Q: How can a binder grip a surface where greasy side chains lie among acidic ones? It has to cover the hydrocarbon while leaving the carboxylates either water or a polar partner. That is the problem at this largely helical site on YhbY, a ribosome assembly RNA-binding protein from a Bacillota bacterium.

The target sequence: MLSSKARSYLRMMGNELEPVVYIGREGVSEAIISQADGVLETRELVKVRLLPDKGLTARAIAEILAGATGADIVQVVGNNFLLFRASVKKPRIELPAD

The starting nanobody: QVQLVESGGGSVQAGGSLRLSCAASGKTSSTVLLGWFRQAPGKEREGVAALIKHRGRTYYADSVKGRFTVSLDNAKNTVYLQMNSLKPEDTALYYCAAVDHLTGGNILTQPYDYWGQGTQVTVSA

Modelled complex:
Amino acid sequence: MLSSKARSYLRMMGNELEPVVYIGREGVSEAIISQADGVLETRELVKVRLLPDKGLTARAIAEILAGATGADIVQVVGNNFLLFRASVKKPRIELPAD
Amino acid sequence: QVQLVESGGGSVQAGGSLRLSCAASGKTSSTVLLGWFRQAPGKEREGVAALIKHRGRTYYADSVKGRFTVSLDNAKNTVYLQMNSLKPEDTALYYCAAVDHLTGGNILTQPYDYWGQGTQVTVSA
């Protein structure tokens, strides 16, 4: 679970990120989970964009995708959300101490 | 096309345990969510437990939390429901279900596309 300080640090980093995972009206498929899992391992902090659809909300999708990948939700703003998961192989992002 | 076959149902006295199995076959590689549902006579079908295949995150109905455990054996493509401390109100036809997409809604109430034929669980007082 991320502390408030760690979450704020990650939000600042995420402001400059472009989305690298896009989720459409079909929701979260195996392919989306696999893609998200891979980019979380290589990048640790990942911005995801939910394409507009009346049946899906960014908060709900973020919770499900975070649960499926074991990531933390850093931020949900509009149809974008940030996920964080420290790399198993080569951690790169150093979170501030509390 | 995924086929689901349940087994392990039966009769047991209150307080007892049963383990249900659901063998999945066919194009299972796209399946992301596996769940257990139940329907008692005269009632609506309700979600009991579910598991996201990737990393195994689990979800439970409040009525079964602490008593039931869902798990997956990936090698056998088999999902299990361990049911402990059974109560007469757990009596129902239990179905296995699967779906290829998560929609972000309630895991136990979202639509599922593939269904088994069910296995009966009867719990006597």
């Amino acid at each position: 679970m991320l502390s408030s300080k760690a979450r704020s640090y990650l939000r600042m980093m995420g402001n400059e990120l472009e989305p690298v995972v896009y989720i459409g009206r079909e929701g979260v498929s195996e392919a989306i989970i696999s893609q998200a899992d891979g980019v979380l391992e290589t990048r640790e902090l990942v911005k995801v964009r939910l394409l507009p659809d009346k049946g899906l909300t960014a908060r709900a999708i973020a919770e499900i995708l975070a649960g499926a990948t074991g990531a933390d939700i850093v931020q949900v703003v509009g149809n974008n959300f940030l996920l964080f998961r420290a790399s198993v192989k080569k951690p790169r992002i150093e979170l501030p101490a509390d | 096309q995924v086929q689901l076959v349940e087994s392990g149902g039966g009769s047991v006295q209150a307080g007892g345990s049963l383990r249900l199995s659901c063998a999945a076959s066919g194009k299972t590689s796209s399946t992301v969510l596996l769940g257990w549902f139940r329907q008692a006579p005269g009632k609506e079908r309700e979600g009991v437990a579910a598991l996201i295949k990737h990393r195994g995150r689990t979800y439970y109905a409040d009525s079964v939390k602490g008593r039931f455990t869902v798990s997956l054996d990936n090698a056998k493509n088999t999902v299990y429901l361990q049911m402990n401390s059974l109560k007469p109100e757990d009596t129902a036809l239990y179905y296995c279900a699967a779906v290829d997409h998560l929609t972000g809604g309630n895991i136990l109430t979202q639509p599922y596309d593939y269904w088994g034929q069910g296995t009966q669980v009867t719990v006597s007082a």

Where do they meet?

A: All talk of binding here rests on predicted interfaces, with structures and outcomes computed rather than measured. Numbering runs sequentially along each chain, without an antibody scheme.

In the binder's CDR1 loop, Val32 rests on target Ser29, Glu30 and Ile33. In CDR2, Ile52 meets target Ala68, His54 lies against Ile33 and Asp37, and Arg55 hydrogen-bonds to the Thr69 backbone. In CDR3, His101 meets target Glu26 and Ser29, Leu102 forms a backbone-to-backbone hydrogen bond with Val28, and both Leu102 and Ile107 lean on Ile64.

Q: Mutations are in the binder, and each trial faces the incumbent, the best design so far. What comes of Arg57 to Lys in CDR2 with Asp100 to Lys in CDR3?

A: Computed binding is about level, so neither is kept. Lys57 sits closer to target Gly67, while position 100 still only grazes the target. Binder Thr103 gains contact with target Leu56, and Leu102 loses its packing against Val28.

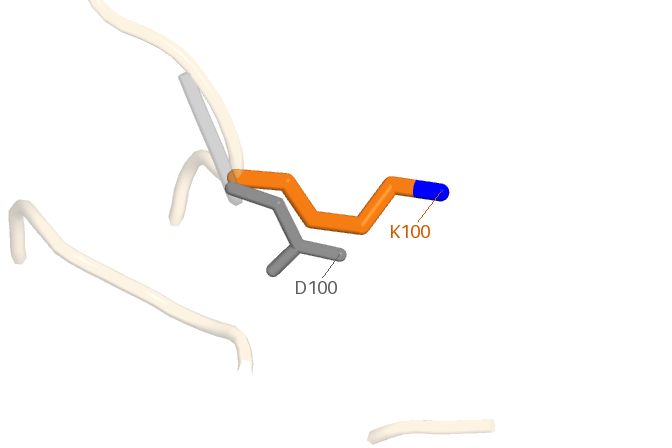
Asp100 to Lys, old side chain gray and new orange, with no target residue (blue in the close-ups) near enough to draw. Each close-up shows one of several predicted models, with close polar atoms joined by dashes; only those that persist from model to model count as bonds in the text.

Q: What about His101 to Arg with Gly105 to Ser, both in CDR3?

A: Computed binding goes up, and this becomes the incumbent. The contacts don't explain why. Histidine rests on target Glu26 and Ser29, whereas arginine only brushes Glu26 and Val28, and position 105 hardly reaches Ile64 either way.

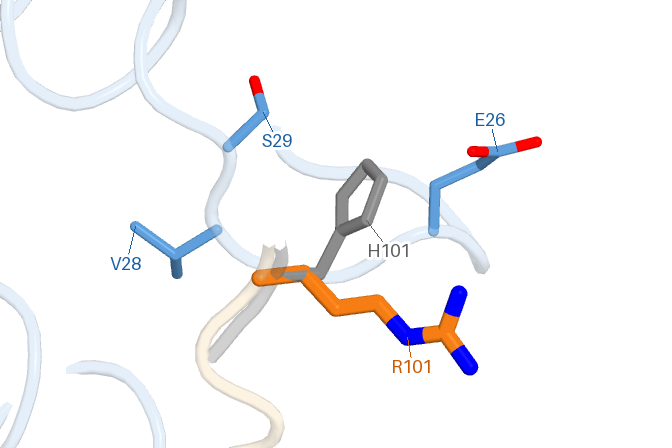
His101 to Arg beside target Glu26, Val28 and Ser29.

Q: And Asp100 to Lys alone?

A: That is a poorer predicted binder, and it is dropped. Both side chains merely skim target Val28, Ser29 and Glu30. A positive charge near a glutamate looks attractive, but no salt bridge appears, and the contacts leave the decline unexplained.

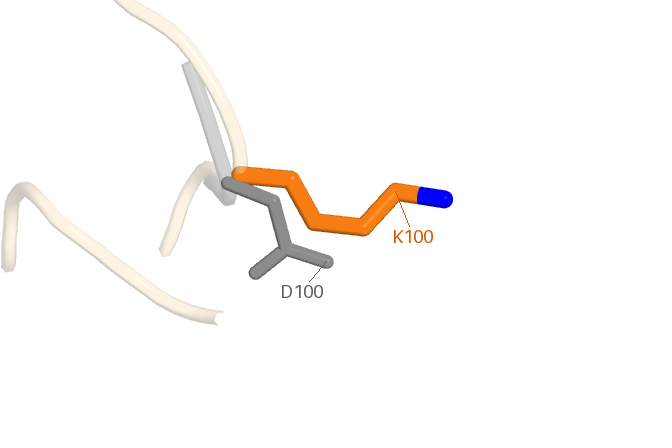
Asp100 to Lys, with no target residue close enough to show.

Q: How does CDR3 take Arg101 to Trp, Leu102 to Tyr and Thr103 to Val?

A: Computed binding goes down sharply, and the incumbent stays. The variant cannot be placed reliably on the target, so its contacts are unknown. Large rings may crowd the stretch that pairs with target Val28, but no single mutation can be blamed.

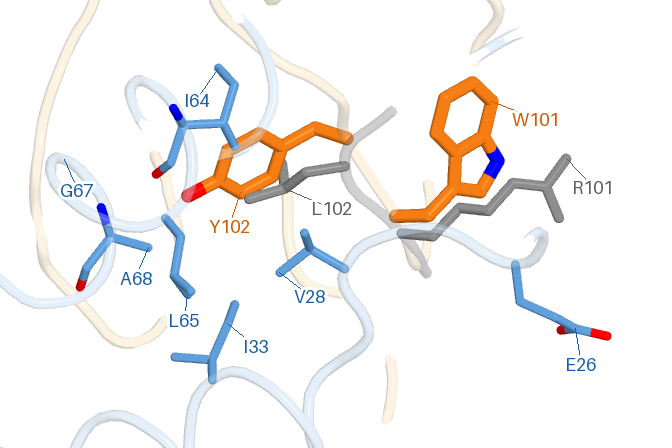
Leu102 to Tyr and Arg101 to Trp, laid onto the earlier pose, with target residues including Glu26, Val28, Ile33 and Ile64.

Q: What does Gly104 to Arg do in the same loop?

A: It gives a better predicted binder and is carried forward. Glycine lightly touches target Ala60, Ile61 and Ile64, and arginine only brushes Ile64, so the gains lie next door. Binder Thr103 settles on target Leu56, while Ser105 meets Ala60 and hydrogen-bonds to Glu63. Binder Leu102 and Ile107 lose packing against Val28 and Ile64, respectively. Replacing a flexible glycine may favor a different loop shape.

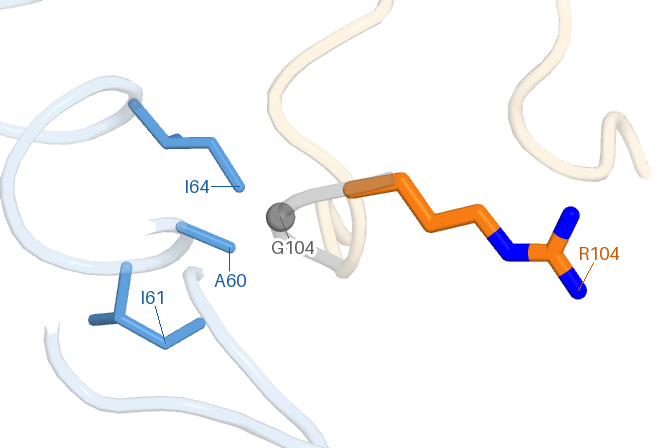
Gly104 to Arg near target Ala60, Ile61 and Ile64.

Q: Suppose Tyr59 to Glu in CDR2 is combined with Leu102 to Phe?

A: The result is a far poorer predicted binder, which is set aside. In the incumbent, Tyr59 just grazes target Gly67, while Leu102 engages Val28 and Ile64. The variant has no dependable pose, and this trial cannot separate the two mutations.

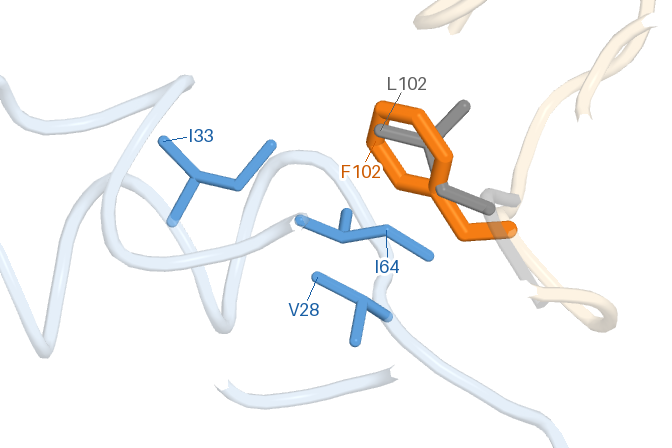
Leu102 to Phe with target Val28, Ile33 and Ile64.

Q: What about Leu102 to Phe by itself?

A: Computed binding again goes down steeply, so leucine stays. Phenylalanine keeps the backbone bond to target Val28 and the contact with Ile64, even adding packing against Val28 and Ile33. However, binder Thr103 leaves target Leu56, and Ser105 lets go of Glu63. The ring may fit only by displacing the rest of the loop, so a residue's own contacts can mislead.

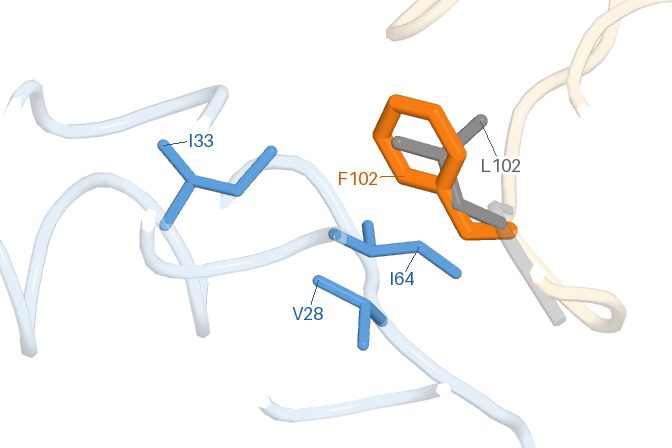
Leu102 to Phe among target Val28, Ile33 and Ile64.

Q: How do Arg101 to His and Arg104 to Lys compare with the incumbent?

A: Computed binding is essentially unchanged, and both arginines remain. Arg101 by now rests on target Glu26, and histidine covers both Glu26 and Ser29. Lys104, like arginine, scarcely reaches Ile64.

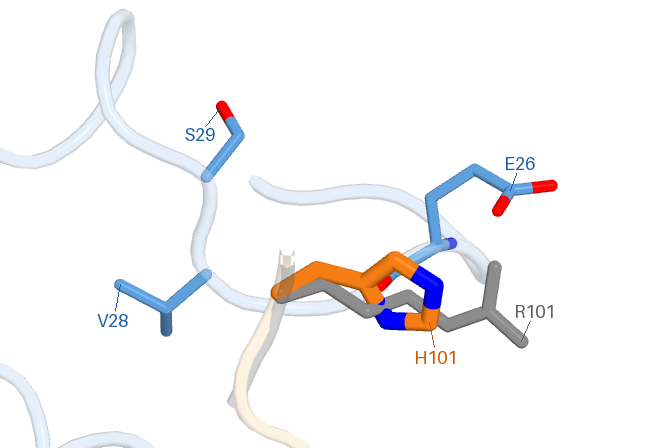
Arg101 to His beside target Glu26, Val28 and Ser29.

Q: What follows from Arg101 to Leu, Leu102 to Asn and Ser105 to Asp?

A: This is a much poorer predicted binder, and nothing is kept. With no trustworthy pose, any explanation is inference. Asparagine would put a polar amide against target Ile64, and aspartate would bring negative charge toward Glu63.

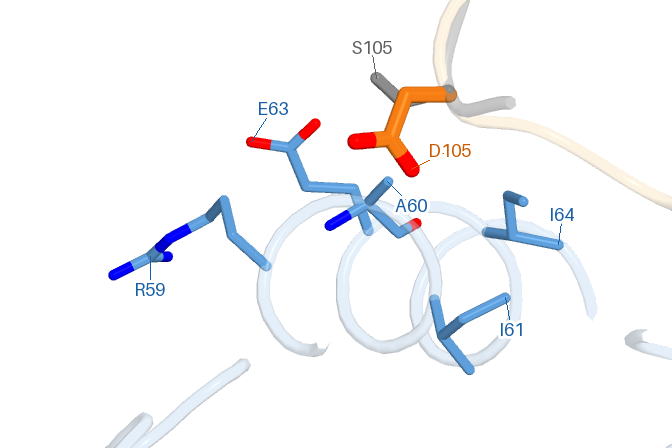
Ser105 to Asp, laid onto the earlier pose, with target Arg59, Ala60, Ile61, Glu63 and Ile64.

Q: And Ser30 to Asp in CDR1, with Asp100 to Lys and Ile107 to Met in CDR3?

A: Computed binding goes up, and all three enter the incumbent. Ile107 has no lasting target contact at this stage, whereas the longer, flexible methionine reaches Ile64. Binder Arg101 also gains target Ser29, while positions 30 and 100 stay at the fringe. The hydrophobic contact is a plausible cause, especially as Lys100 alone hurts an earlier design, but this trial does not isolate it.

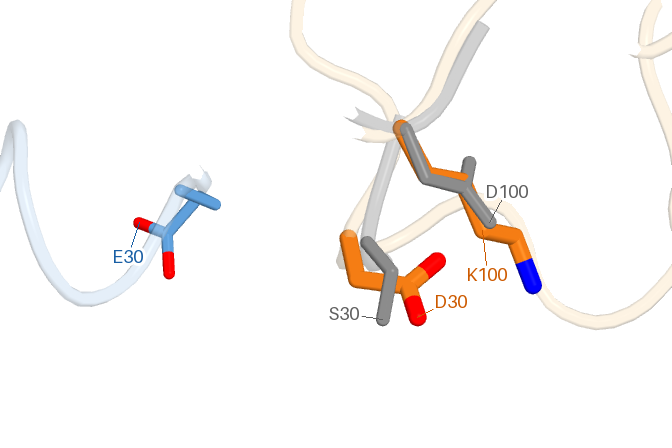
Asp100 to Lys and Ser30 to Asp with target Glu30.

Q: What happens with Val99 to Ile and Arg104 to Leu in CDR3?

A: Computed binding holds about steady, so the incumbent stands. Position 99 makes no consistent target contact, and either residue at 104 only skims Ile64. This suggests that the earlier gain at 104 owes more to replacing glycine than to adding charge.

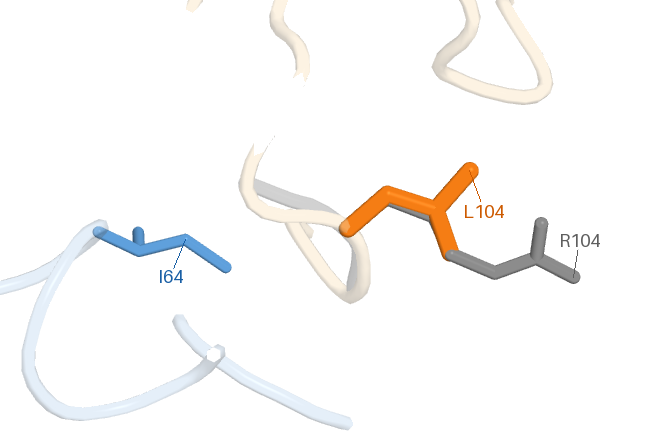
Arg104 to Leu near target Ile64.

Q: What about Arg101 to Leu with Ser105 to Asp?

A: The pair makes a poorer predicted binder and is dropped. Both positions keep their packing, but the salt bridge that Arg101 now forms with target Glu26 disappears, as does the Ser105 hydrogen bond to Glu63. Removing a positive charge and adding a negative one probably suits this acidic surface badly.

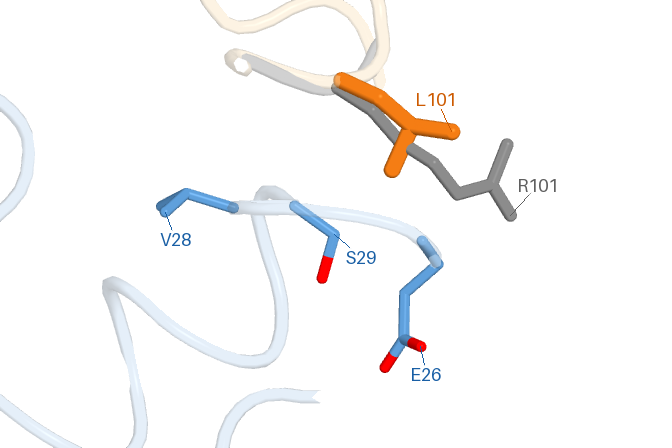
Arg101 to Leu beside target Glu26, Val28 and Ser29.

Q: How do Ile52 to Leu and Arg55 to Pro in CDR2 fare alongside Ser105 to Met?

A: Computed binding goes down a long way, and none is retained. The incumbent's Arg55 forms a salt bridge with target Asp37 and hydrogen-bonds to the Thr69 backbone, and proline does neither. Leu52 adds target Ile33, while Met105 lies on Glu63 and Ile64 without serine's hydrogen bond. The bridge from binder Arg101 to Glu26 also goes. Added nonpolar contact seems unable to repay the polar losses, though each mutation's share is unknown.

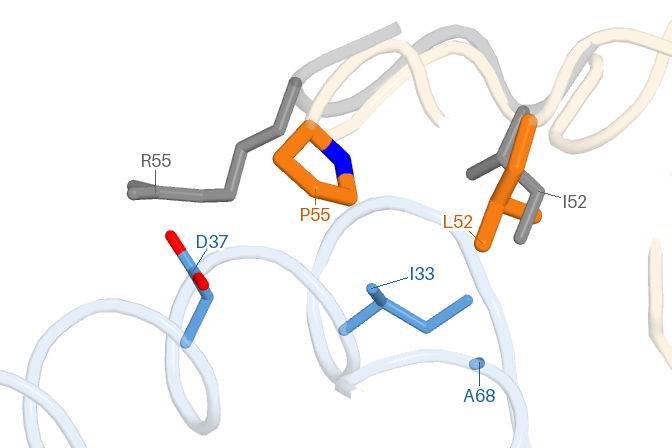
Arg55 to Pro and Ile52 to Leu, the old binder laid onto the new pose, with target Ile33, Asp37 and Ala68.

Q: And Val32 to Ile in CDR1 with Arg55 to Asn?

A: That is a far poorer predicted binder, so the incumbent stays. The pose shifts, and Ile32 lacks valine's contact with target Ile33. Asn55 hydrogen-bonds to Asp37 and the Ala68 backbone but cannot form a salt bridge, and binder His54 slides from Ile33 and Asp37 to Ser34. Arginine's reach and charge may hold CDR2 in place, although the bulkier Ile32 could also drive the shift.

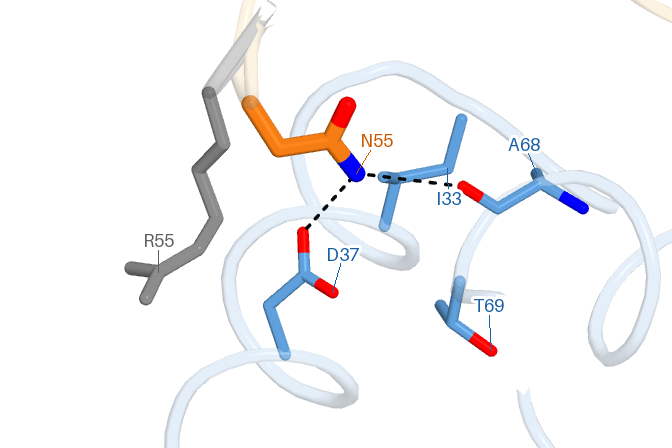
Arg55 to Asn, the old binder laid onto the new pose, with target Ile33, Asp37, Ala68 and Thr69.

Q: What does Leu33 to Ala do in the binder's CDR1?

A: It leaves computed binding much the same and is not adopted. Neither side chain has a persistent target contact. Binder Met107 loses target Ile64, which cautions against treating that contact as essential.

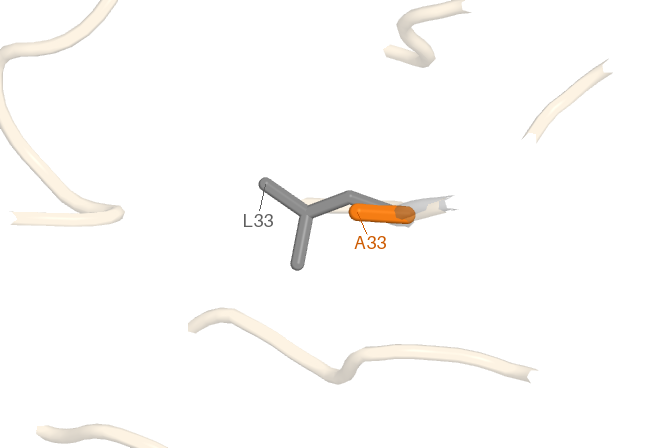
Leu33 to Ala, with no target residue near enough to draw.

Q: What about binder Ser29 to Lys in CDR1 with His54 to Ile in CDR2?

A: Computed binding goes down heavily, and both are discarded. Position 29 only brushes target Glu30 either way. Ile54 covers Ile33, Ser34 and Asp37 but cannot supply the hydrogen bond that histidine now makes to Asp37. Binder Arg55 also loses Thr69, despite some new contacts nearby. Covering a carboxylate with hydrocarbon may be part of the cost.

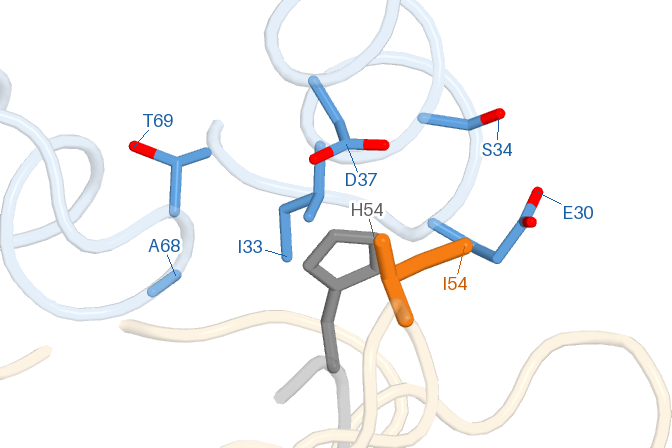
His54 to Ile among target Glu30, Ile33, Ser34, Asp37, Ala68 and Thr69.

Q: And His54 to Tyr alone?

A: It too is a much poorer predicted binder, and histidine stays. Tyrosine keeps a hydrogen bond to target Asp37 and adds contact with Glu30 and Ser34, so that bond is not sufficient. Binder Arg55 loses its bond to the Thr69 backbone, Val32 leaves Ile33, and Ser105 leaves Ala60. Both variants at 54 disturb Arg55, suggesting that histidine's compact shape lets its neighbors sit well.

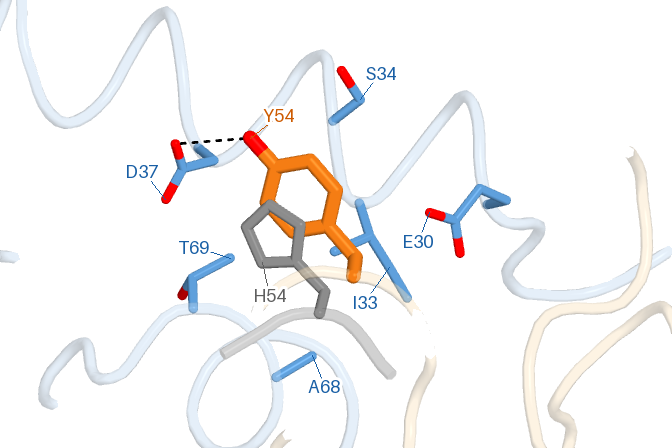
His54 to Tyr among target Glu30, Ile33, Ser34, Asp37, Ala68 and Thr69.

Q: What comes of Arg101 to Ser with Ser105 to Ala?

A: Computed binding hardly moves, and the incumbent remains. Ser101 exchanges the salt bridge for hydrogen bonds to the backbone of target Glu26 and Val28. Ala105 still rests on Ala60 and Glu63 without a hydrogen bond. Both lost interactions therefore look dispensable, at least with these backbone bonds in their place.

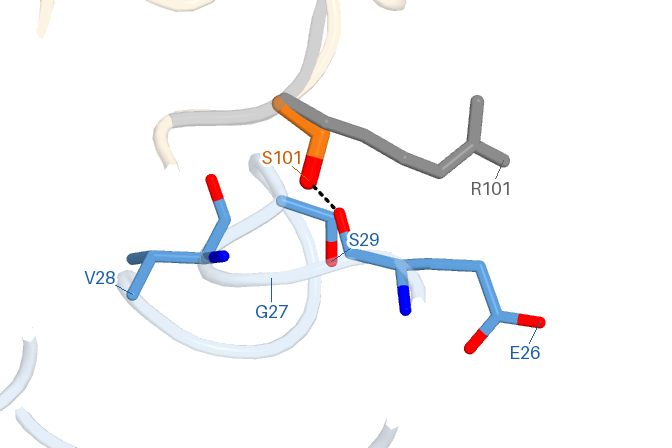
Arg101 to Ser beside target Glu26, Gly27, Val28 and Ser29.

Q: Which design is best overall?

A: The one carrying Ser30 to Asp, Asp100 to Lys, His101 to Arg, Gly104 to Arg, Gly105 to Ser and Ile107 to Met. It is a far better predicted binder than the start, with a confidently modelled interface.

Its sequence: QVQLVESGGGSVQAGGSLRLSCAASGKTSDTVLLGWFRQAPGKEREGVAALIKHRGRTYYADSVKGRFTVSLDNAKNTVYLQMNSLKPEDTALYYCAAVKRLTRSNMLTQPYDYWGQGTQVTVSA

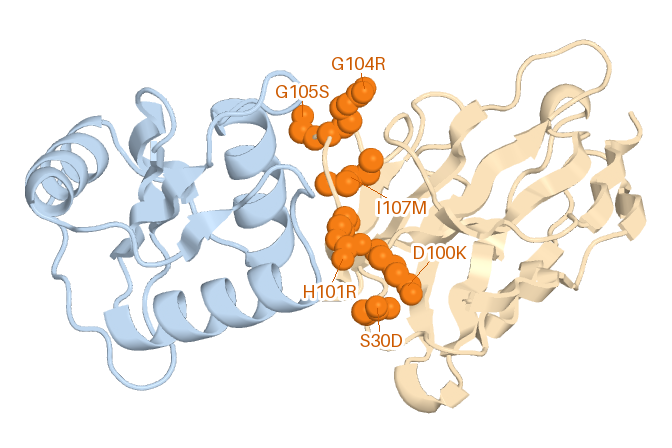
The final complex, target pale blue and binder pale orange, with side chains that differ from the start as orange spheres.

Q: So what does this target want from a binder?

A: The predictions favor moderately sized hydrophobic groups on its nonpolar patches and polar partners for its acids. The clearest preferences are Leu102, bonded to the target's Val28 backbone and lying on Ile64, and His54, against Ile33 and Asp37. Arg55, spanning target Asp37 and Thr69, also appears important, though it is never changed alone. Binder Val32, Ile52, Arg57, Thr103 and Met107 supply the surrounding packing.

Elsewhere in CDR3 there is more freedom. Position 101 accepts Arg, His or Ser near target Glu26, position 104 accepts Arg, Lys or Leu in place of glycine, and small Ser or Ala suits 105. The predictions disfavor aromatic rings at 102 and tyrosine at 54. Less directly, they argue against isoleucine at 54, giving up Arg55, and placing an acid beside target Glu63. Extra contact at one residue is a poor bargain here when it unseats others.